Designing a nanobody against ribosomal protein L17

Our target is L17, a protein of the 50S ribosomal subunit, from Termititenax. Its sequence is: MRHKYGYNKLHKPTDQRIAMLKSLAVAVFRHNRVETTEARAKELRKMVDGIITLVKKGDLSSRRRVISLLLGDKDLVKQLYAGKERFGKRSSGYSRLIQAGQRRGDAAKMVLFELVDAAA

The site spans helices, strands and loops, with nonpolar side chains lying among several arginines. The binder is a nanobody that starts as: QVQLQESGGGLVQPGGSLRLSCAASGTIASLFEMGWYRQAPGKERELVASIEFDGSTNYAESVEGRFTISRDNVKNTLYLQMNSLKPEDTAMYYCRDFVLGSWGQGTQVTVSS

Here is the predicted structure of the unmutated complex.
């Protein structure tokens, strides 16, 4: 665990990383695409795919988990369920990573993470 | 979409202070990765300060020790406290949301005697 940023035992790094990924997932589902680091994008894909899988399953326990993963944003979850046909019958491939030409100035590799619809 | 509005710029004497604000509105309720950029006449826009999700901050060498970036996630507002201002700090200042790539319209800071 790294301590160079001054935080220490108030929050575990895993909890902060999970909270960050949930926030990015909300942004992806609301705006269809986000800019983030390549490393974060790979983790985000796992979470986004998991959320879509739960939406397609459709039972009550899955919906409760989707609400939790999307930070209690019930309006977003309602919209996601209403529009679930956009993901089709496939089991993966719900997103693509596009190299972004933008940098923050910290030299991190940046990508655009974008949802892919099953049909136009 | 996220809308960003900067404020707090103005004319100030060398050695003075200003506090810039960037109010965020739209569908994202909280700020977690943002930065301040500036663009002086005839120069490219440059990163001045940034704050990451975990609260880590980074500063351009030219402003380190004089500027402080902070955020208030309740108000969805990003701040830049600028102390010991120099004529070289004269520029249009912009906030940016790194997640959506959104920019504000900018606020002018002018440091002159």

Numbering runs sequentially along each chain, without an antibody scheme. Every structure and outcome here comes from computation rather than measurement. Each design modifies the current lead, the best design so far.

We begin with binder Glu52 in CDR2, near the like charge of target Asp106. Its neighbor Phe53 rests on target Ala19 and Met20, while Gly101 in CDR3 grazes target Glu35. Does Glu52Asp/Phe53Tyr/Gly101Arg improve binding?

Result: Yes, an improvement is predicted, and all three substitutions carry forward. In a shifted pose, Asp52 forms a salt bridge with target Arg40, and Tyr53 lies against target Gln16, Arg17, Met20 and Arg40. Arg101 pairs with target Glu35 and touches target Leu112, though it also approaches positive target Arg33. Better charge matching may explain the gain, but we cannot credit any one substitution.

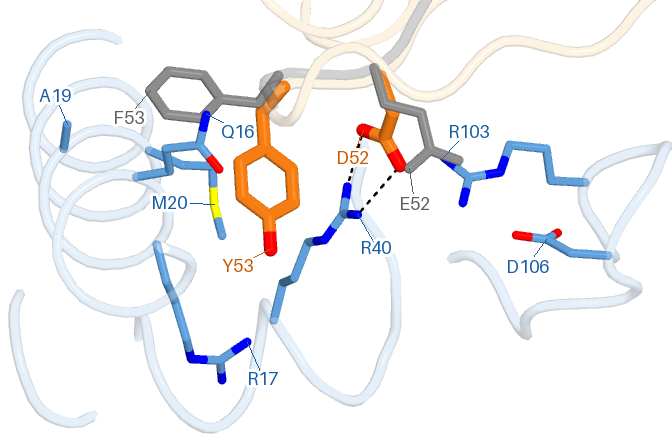
Phe53Tyr and Glu52Asp near target Gln16, Arg17, Met20 and Arg40, with old side chains gray, new ones orange and target residues blue. Dashes in these pictures mark polar contacts in a single prediction; the discussion ignores those that don't recur across predictions.

Binder Thr27 in CDR1 touches target Arg30, Tyr53 covers the patch around target Met20, and Phe98 in CDR3 brushes target Glu35. Up, down or flat: where does Thr27Arg/Tyr53Arg/Phe98Tyr take binding?

Result: Far down, by prediction. The nanobody has no reliable placement. Arg53 might be repelled by target Arg17 and Arg40, although the other substitutions could contribute.

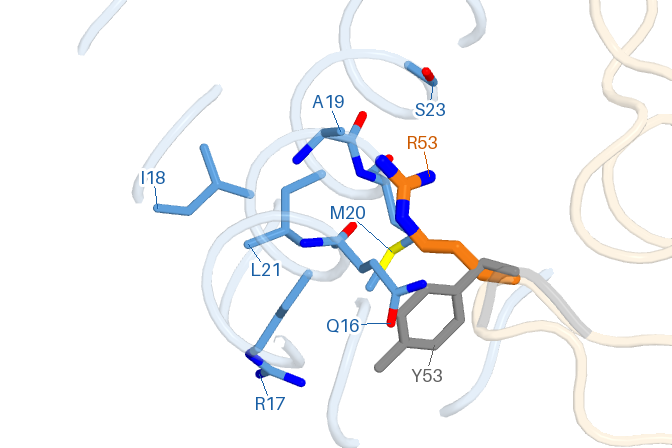
Tyr53Arg laid onto the current lead's pose, beside target Gln16, Arg17 and Met20.

Now take binder Tyr53 alone, with its contacts to those same target arginines. Would Tyr53Asp be a step backward?

Result: Yes, predicted binding worsens greatly, and no dependable pose emerges. Opposite charge is apparently no replacement for a broad ring that can lie along methionine and arginine side chains.

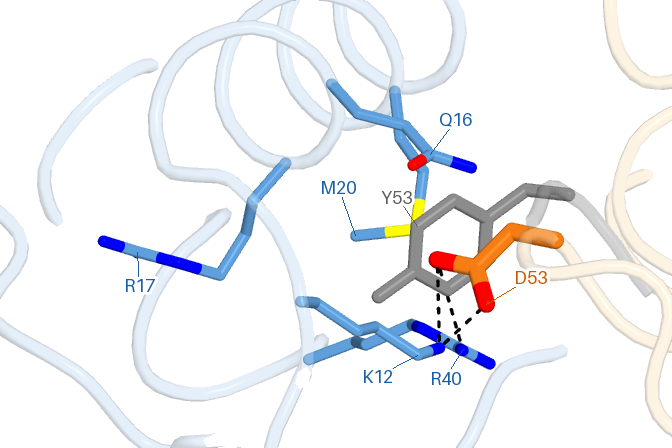
Tyr53Asp with target Gln16, Arg17, Met20 and Arg40.

Binder Asp54 in CDR2 skims target Gln16. In CDR3, Val99 nestles against target Leu24 and Val34 and shares a backbone hydrogen bond with target Glu35, while Leu100 leans on target His31. How does Asp54Gly/Val99Ala/Leu100His compare with the current lead?

Result: It is expected to underperform badly, and its placement is uncertain. Reduced nonpolar packing in CDR3 is one plausible cause.

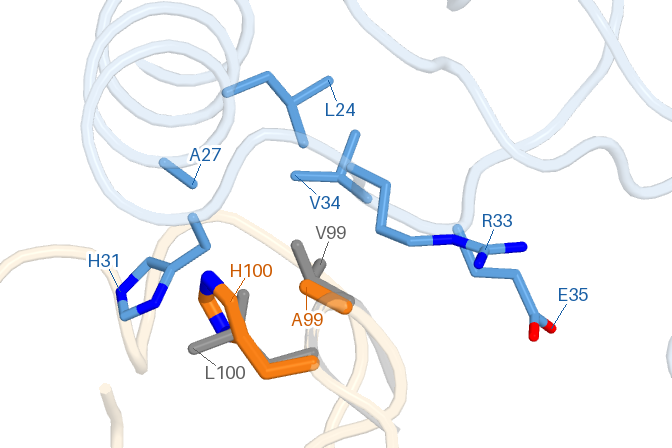
Val99Ala and Leu100His overlaid on the current lead's pose, near target Leu24, His31 and Val34.

Suppose we only neutralize binder Asp54, at the fringe of target Gln16. Is Asp54Asn an improvement?

Result: No, a large predicted regression, without a trustworthy pose. So faint a contact does not explain this, though negative charge may suit the arginine-rich site.

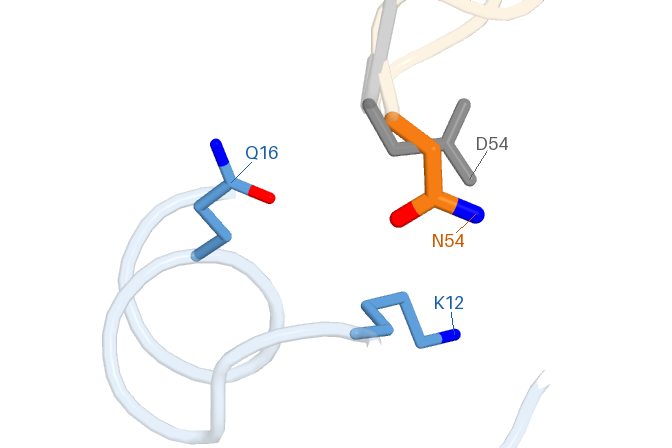
Asp54Asn beside target Lys12 and Gln16.

Binder Glu33 in CDR1 makes salt bridges with target Arg40 and Arg103. Does Glu33Phe send binding up, down or neither?

Result: Sharply down in the prediction, which settles on no clear complex. Phenylalanine cannot pair with those arginines, and its bulk may also fit poorly.

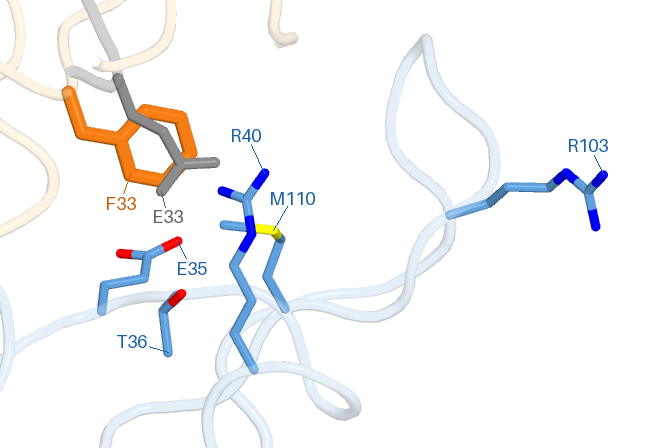
Glu33Phe near target Glu35, Arg40 and Arg103.

Also in CDR1, Ala29 touches target Ser23, and Phe32 sits against target Met20, Ser23 and Leu24. Binder Asp54 still skims target Gln16. Would Ala29Thr/Phe32Tyr/Asp54Ser set us back?

Result: Yes, modelled binding is much worse, and the pose is unresolved. Crowding in CDR1 or loss of the Asp54 charge could be responsible.

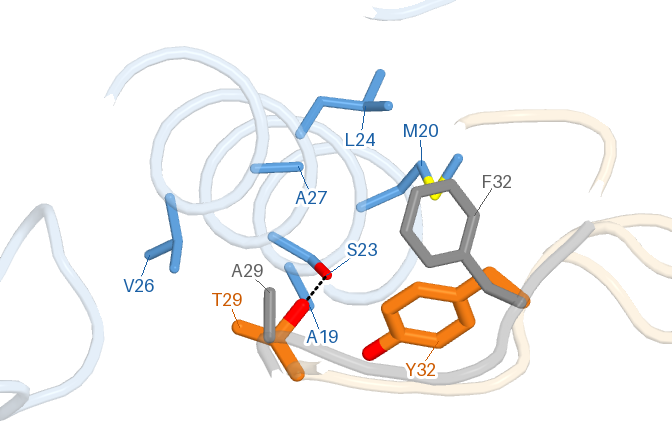
Phe32Tyr and Ala29Thr beside target Met20, Ser23 and Leu24.

Stay with binder Phe32, whose ring lies on that helix. How does Phe32Gln measure up to the current lead?

Result: It is predicted to outperform it, and we keep the substitution. The pose shifts, with Gln32 packing only on target Met20. Fewer contacts hardly explain a gain, but perhaps a slimmer, flexible side chain lets the nanobody settle better.

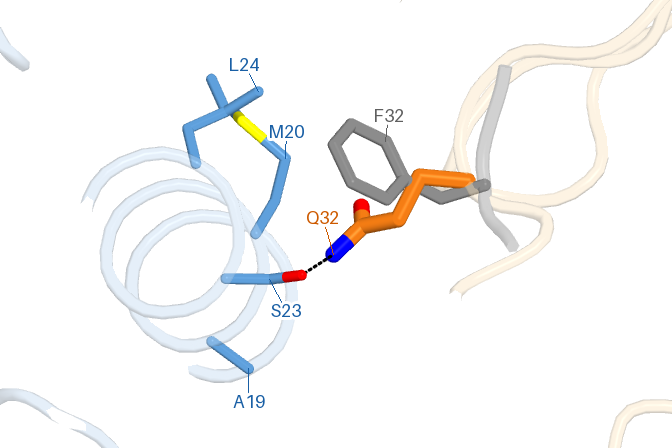
Phe32Gln with target Ala19, Met20, Ser23 and Leu24.

Binder Asn58 in CDR2 only just reaches target Arg104. Does Asn58Asp improve binding?

Result: No, a regression is predicted. Asp58 holds no consistent contact with the target, so placing an acid near an arginine does not guarantee a salt bridge.

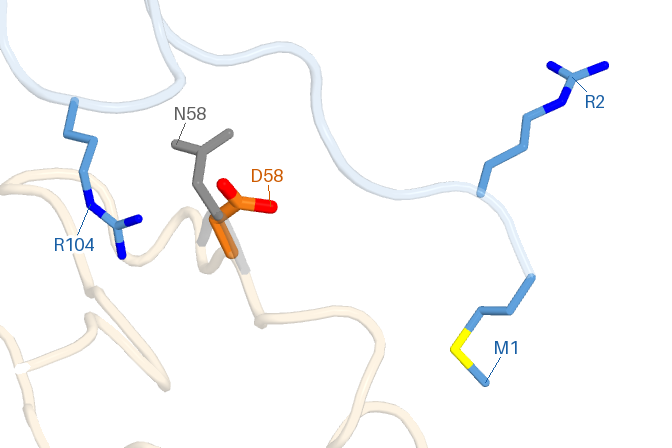
Asn58Asp with target Met1, Arg2 and Arg104.

Binder Asp52 now pairs with both Arg40 and Arg104 of the target. Up, down or flat for Asp52Trp?

Result: Computed binding goes steeply down, with no convincing pose. The likely cost is trading salt bridges for a bulky, uncharged ring.

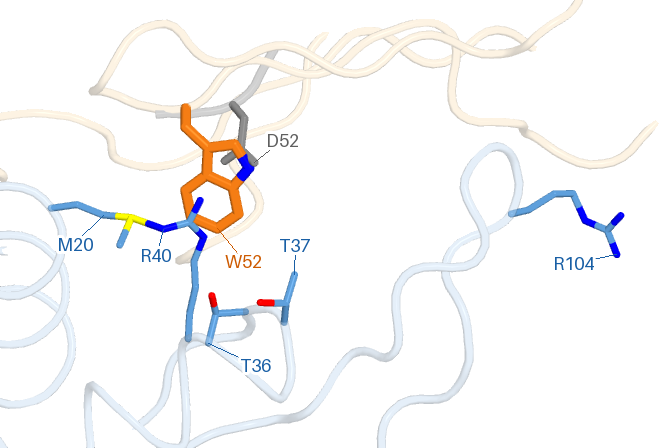
Asp52Trp near target Met20, Arg40 and Arg104.

Consider a smaller ring in place of the same bridging aspartate. Would Asp52Phe be a step backward?

Result: Yes, a long one by prediction, and again the placement is unreliable. Both rings suggest that these target arginines prefer a compact acid.

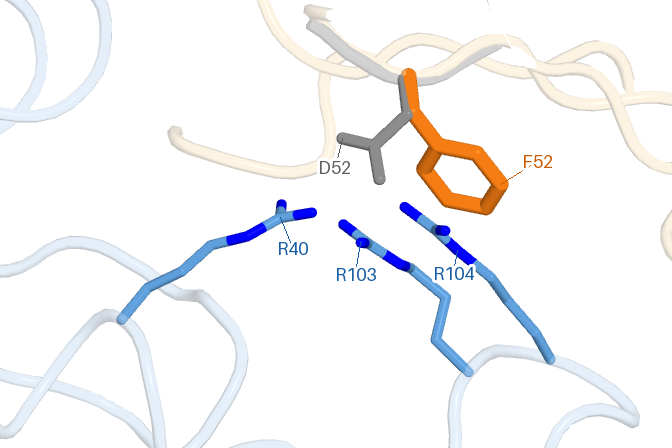
Asp52Phe superimposed on the current lead's pose, with target Arg40, Arg103 and Arg104.

Binder Ser56 in CDR2 has no lasting contact with the target. How does Ser56Gln fare against the current lead?

Result: It is predicted to fall far short. Gln56 finds no steady partner either, but the pose moves. Binder Ile28 and Gln32 gain contacts with target Asp73 and Leu24, respectively. Meanwhile Asp52 loses its salt bridge to target Arg40, and Tyr53 loses its packing on target Gln16 and hydrogen bond to target Arg17. The harm therefore seems indirect.

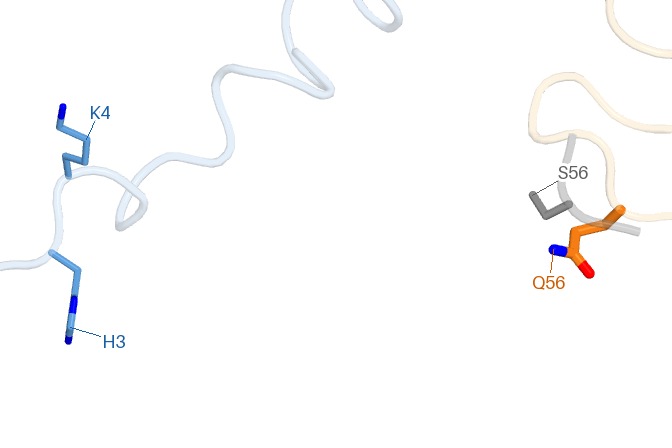
Ser56Gln with target His3 and Lys4.

In the current lead, Tyr53 has that hydrogen bond and spreads over target Gln16, Arg17, Met20 and Arg40. Is Tyr53Ala an improvement?

Result: No, a severe predicted regression, leaving the pose in doubt. A methyl group presumably cannot cover the surface that the ring does.

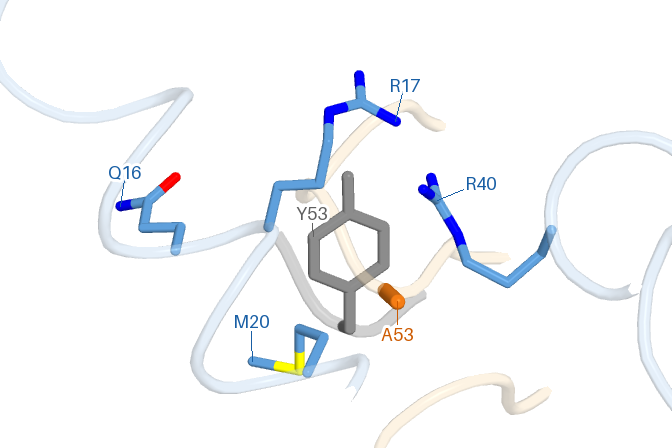
Tyr53Ala facing target Gln16, Arg17, Met20 and Arg40.

Binder Phe98 makes only glancing contact with target Glu35 and Arg103. Is binding up, down or flat with Phe98Asn?

Result: Far up, by prediction, and this becomes the current lead. Asn98 merely brushes target Glu35, but the nanobody repositions. Its CDR1 residue Leu31 now meets target Ala19 and Ser23, with a backbone hydrogen bond to the latter, while Glu33 gives up its salt bridge to target Arg40. Removing an underused ring from charged surroundings may permit this fit.

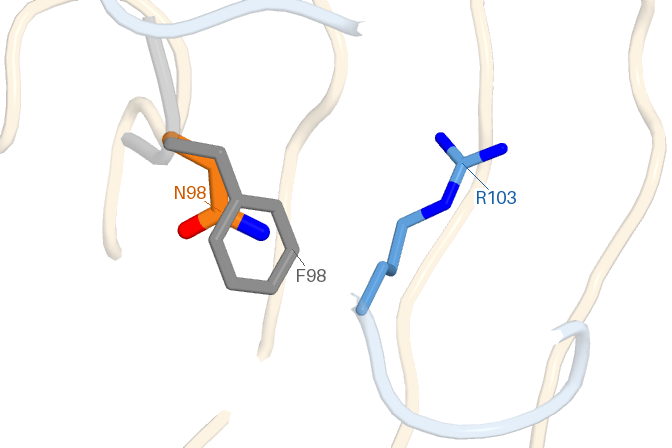
Phe98Asn beside target Arg103.

Given those contacts between binder Leu31 and target Ala19 and Ser23, would Leu31Ile lose ground?

Result: Yes, predicted binding worsens. Ile31 touches target Met20 instead, without the hydrogen bond. Branching closer to the backbone probably suits this helix less well.

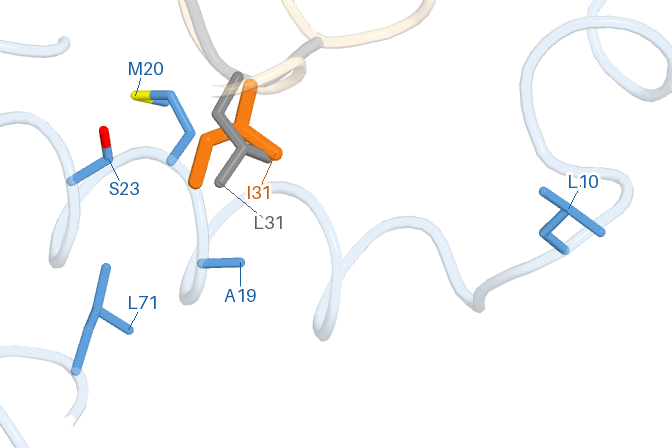
Leu31Ile near target Ala19, Met20 and Ser23.

Binder Leu100 still rests on target His31. How does Leu100Asn compare with the current lead?

Result: It is expected to do much worse, and no credible pose is found. A short polar amide is probably a poor substitute for leucine against the histidine ring.

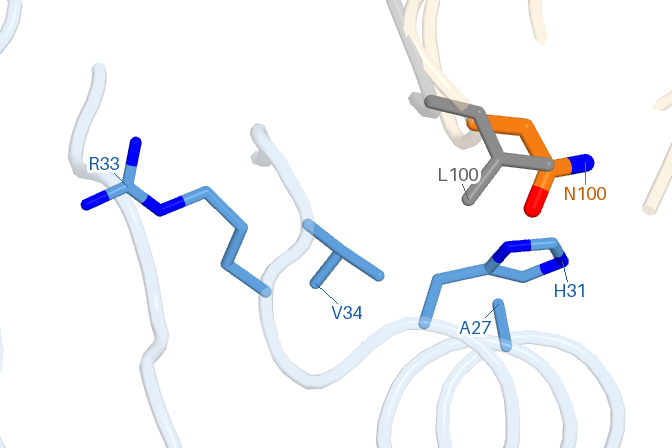
Leu100Asn laid onto the current lead's pose, near target Ala27, His31 and Val34.

Besides Leu100 on target His31, take two light contacts: binder Asp54 with target Gln16, and binder Asn58 with target Arg104 and Gly105. Does Asp54Glu/Asn58Asp/Leu100Phe improve binding?

Result: No, a major computed regression, with an uncertain pose. Asn58Asp is unfavorable alone in an earlier design, and the larger side chains at 54 and 100 may add strain, but we cannot separate their effects.

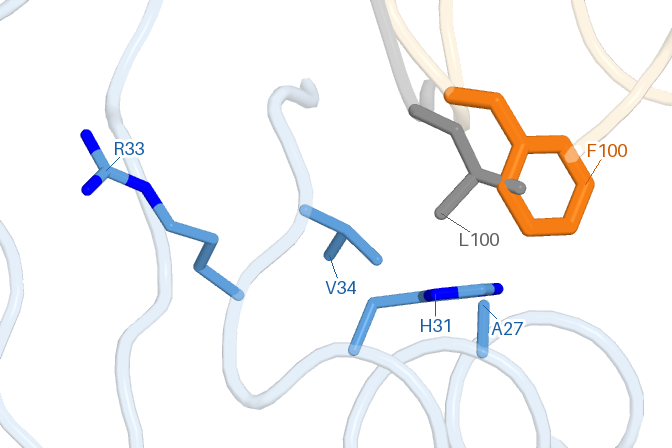
Leu100Phe with target Ala27, His31, Arg33 and Val34.

Binder Val99 retains its packing on target Leu24 and Val34 and its backbone bond to target Glu35. Up, down or flat: what does Val99Ile do?

Result: Predicted binding goes far down. Ile99 keeps those contacts, yet the pose shifts and binder Leu31 loses its hydrogen bond to target Ser23. One extra carbon seems enough to disturb another loop.

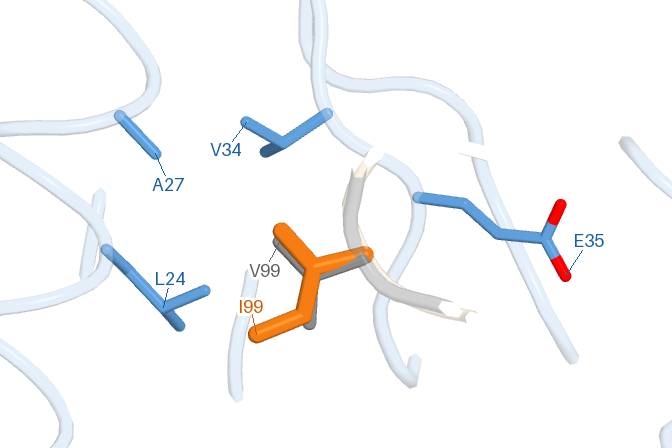
Val99Ile among target Leu24, Ala27, Val34 and Glu35.

Return to binder Leu31, seated on target Ala19 and Ser23. Would Leu31Val be a step backward?

Result: Yes, modelled binding weakens. In an altered pose, Val31 scarcely reaches target Ala19, Met20 and Ser23, and the hydrogen bond is absent. As with isoleucine, the inference is that leucine's shape matters beyond its being nonpolar.

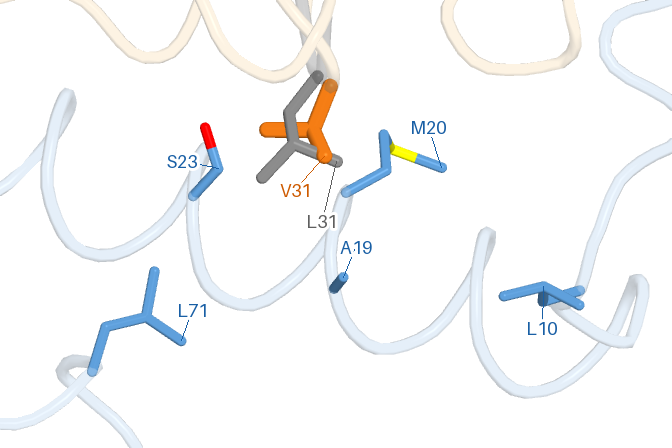
Leu31Val near target Ala19, Met20 and Ser23.

The best design overall carries Phe32Gln/Glu52Asp/Phe53Tyr/Phe98Asn/Gly101Arg. It has a confidently modelled interface and is predicted to bind far better than the start. Its sequence is: QVQLQESGGGLVQPGGSLRLSCAASGTIASLQEMGWYRQAPGKERELVASIDYDGSTNYAESVEGRFTISRDNVKNTLYLQMNSLKPEDTAMYYCRDNVLRSWGQGTQVTVSS

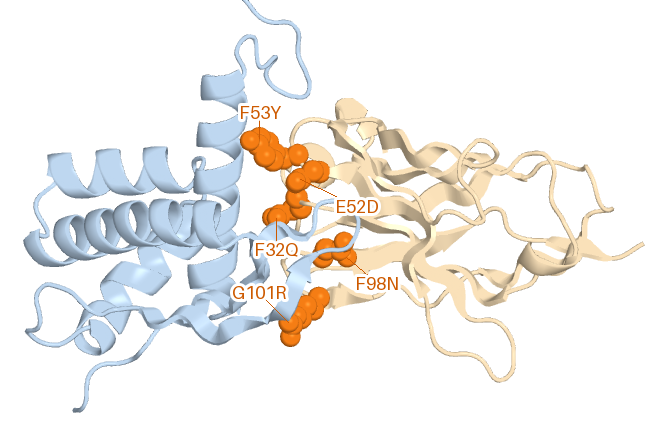
The whole final complex, with the target pale blue, the binder pale orange and side chains that differ from the start as orange spheres.

So what does this target want? The predictions favor matched charges: binder Glu33 facing target Arg103, a compact Asp52 facing target Arg40 and Arg103, and Arg101, never tested alone, facing target Glu35. They also favor closely fitted packing: an aromatic Tyr53 across target Gln16, Arg17, Met20 and Arg40, Leu31 on target Ala19 and Ser23, Val99 on target Leu24 and Val34, and Leu100 on target His31. Hydrogen bonds from binder positions 31, 53 and 99 accompany that packing, and framework Leu47, never varied, rests on target Arg104.

Around this core, the predictions prefer the smaller, polar Gln32 and Asn98 to phenylalanines, and favor leaving binder Asp54, Ser56 and Asn58 alone despite their sparse contacts. They argue against replacing the acids at 33 and 52 with rings, removing the ring at 53, or making 100 polar. At 31 and 99, they disfavor even the modest changes of length or branching tried here.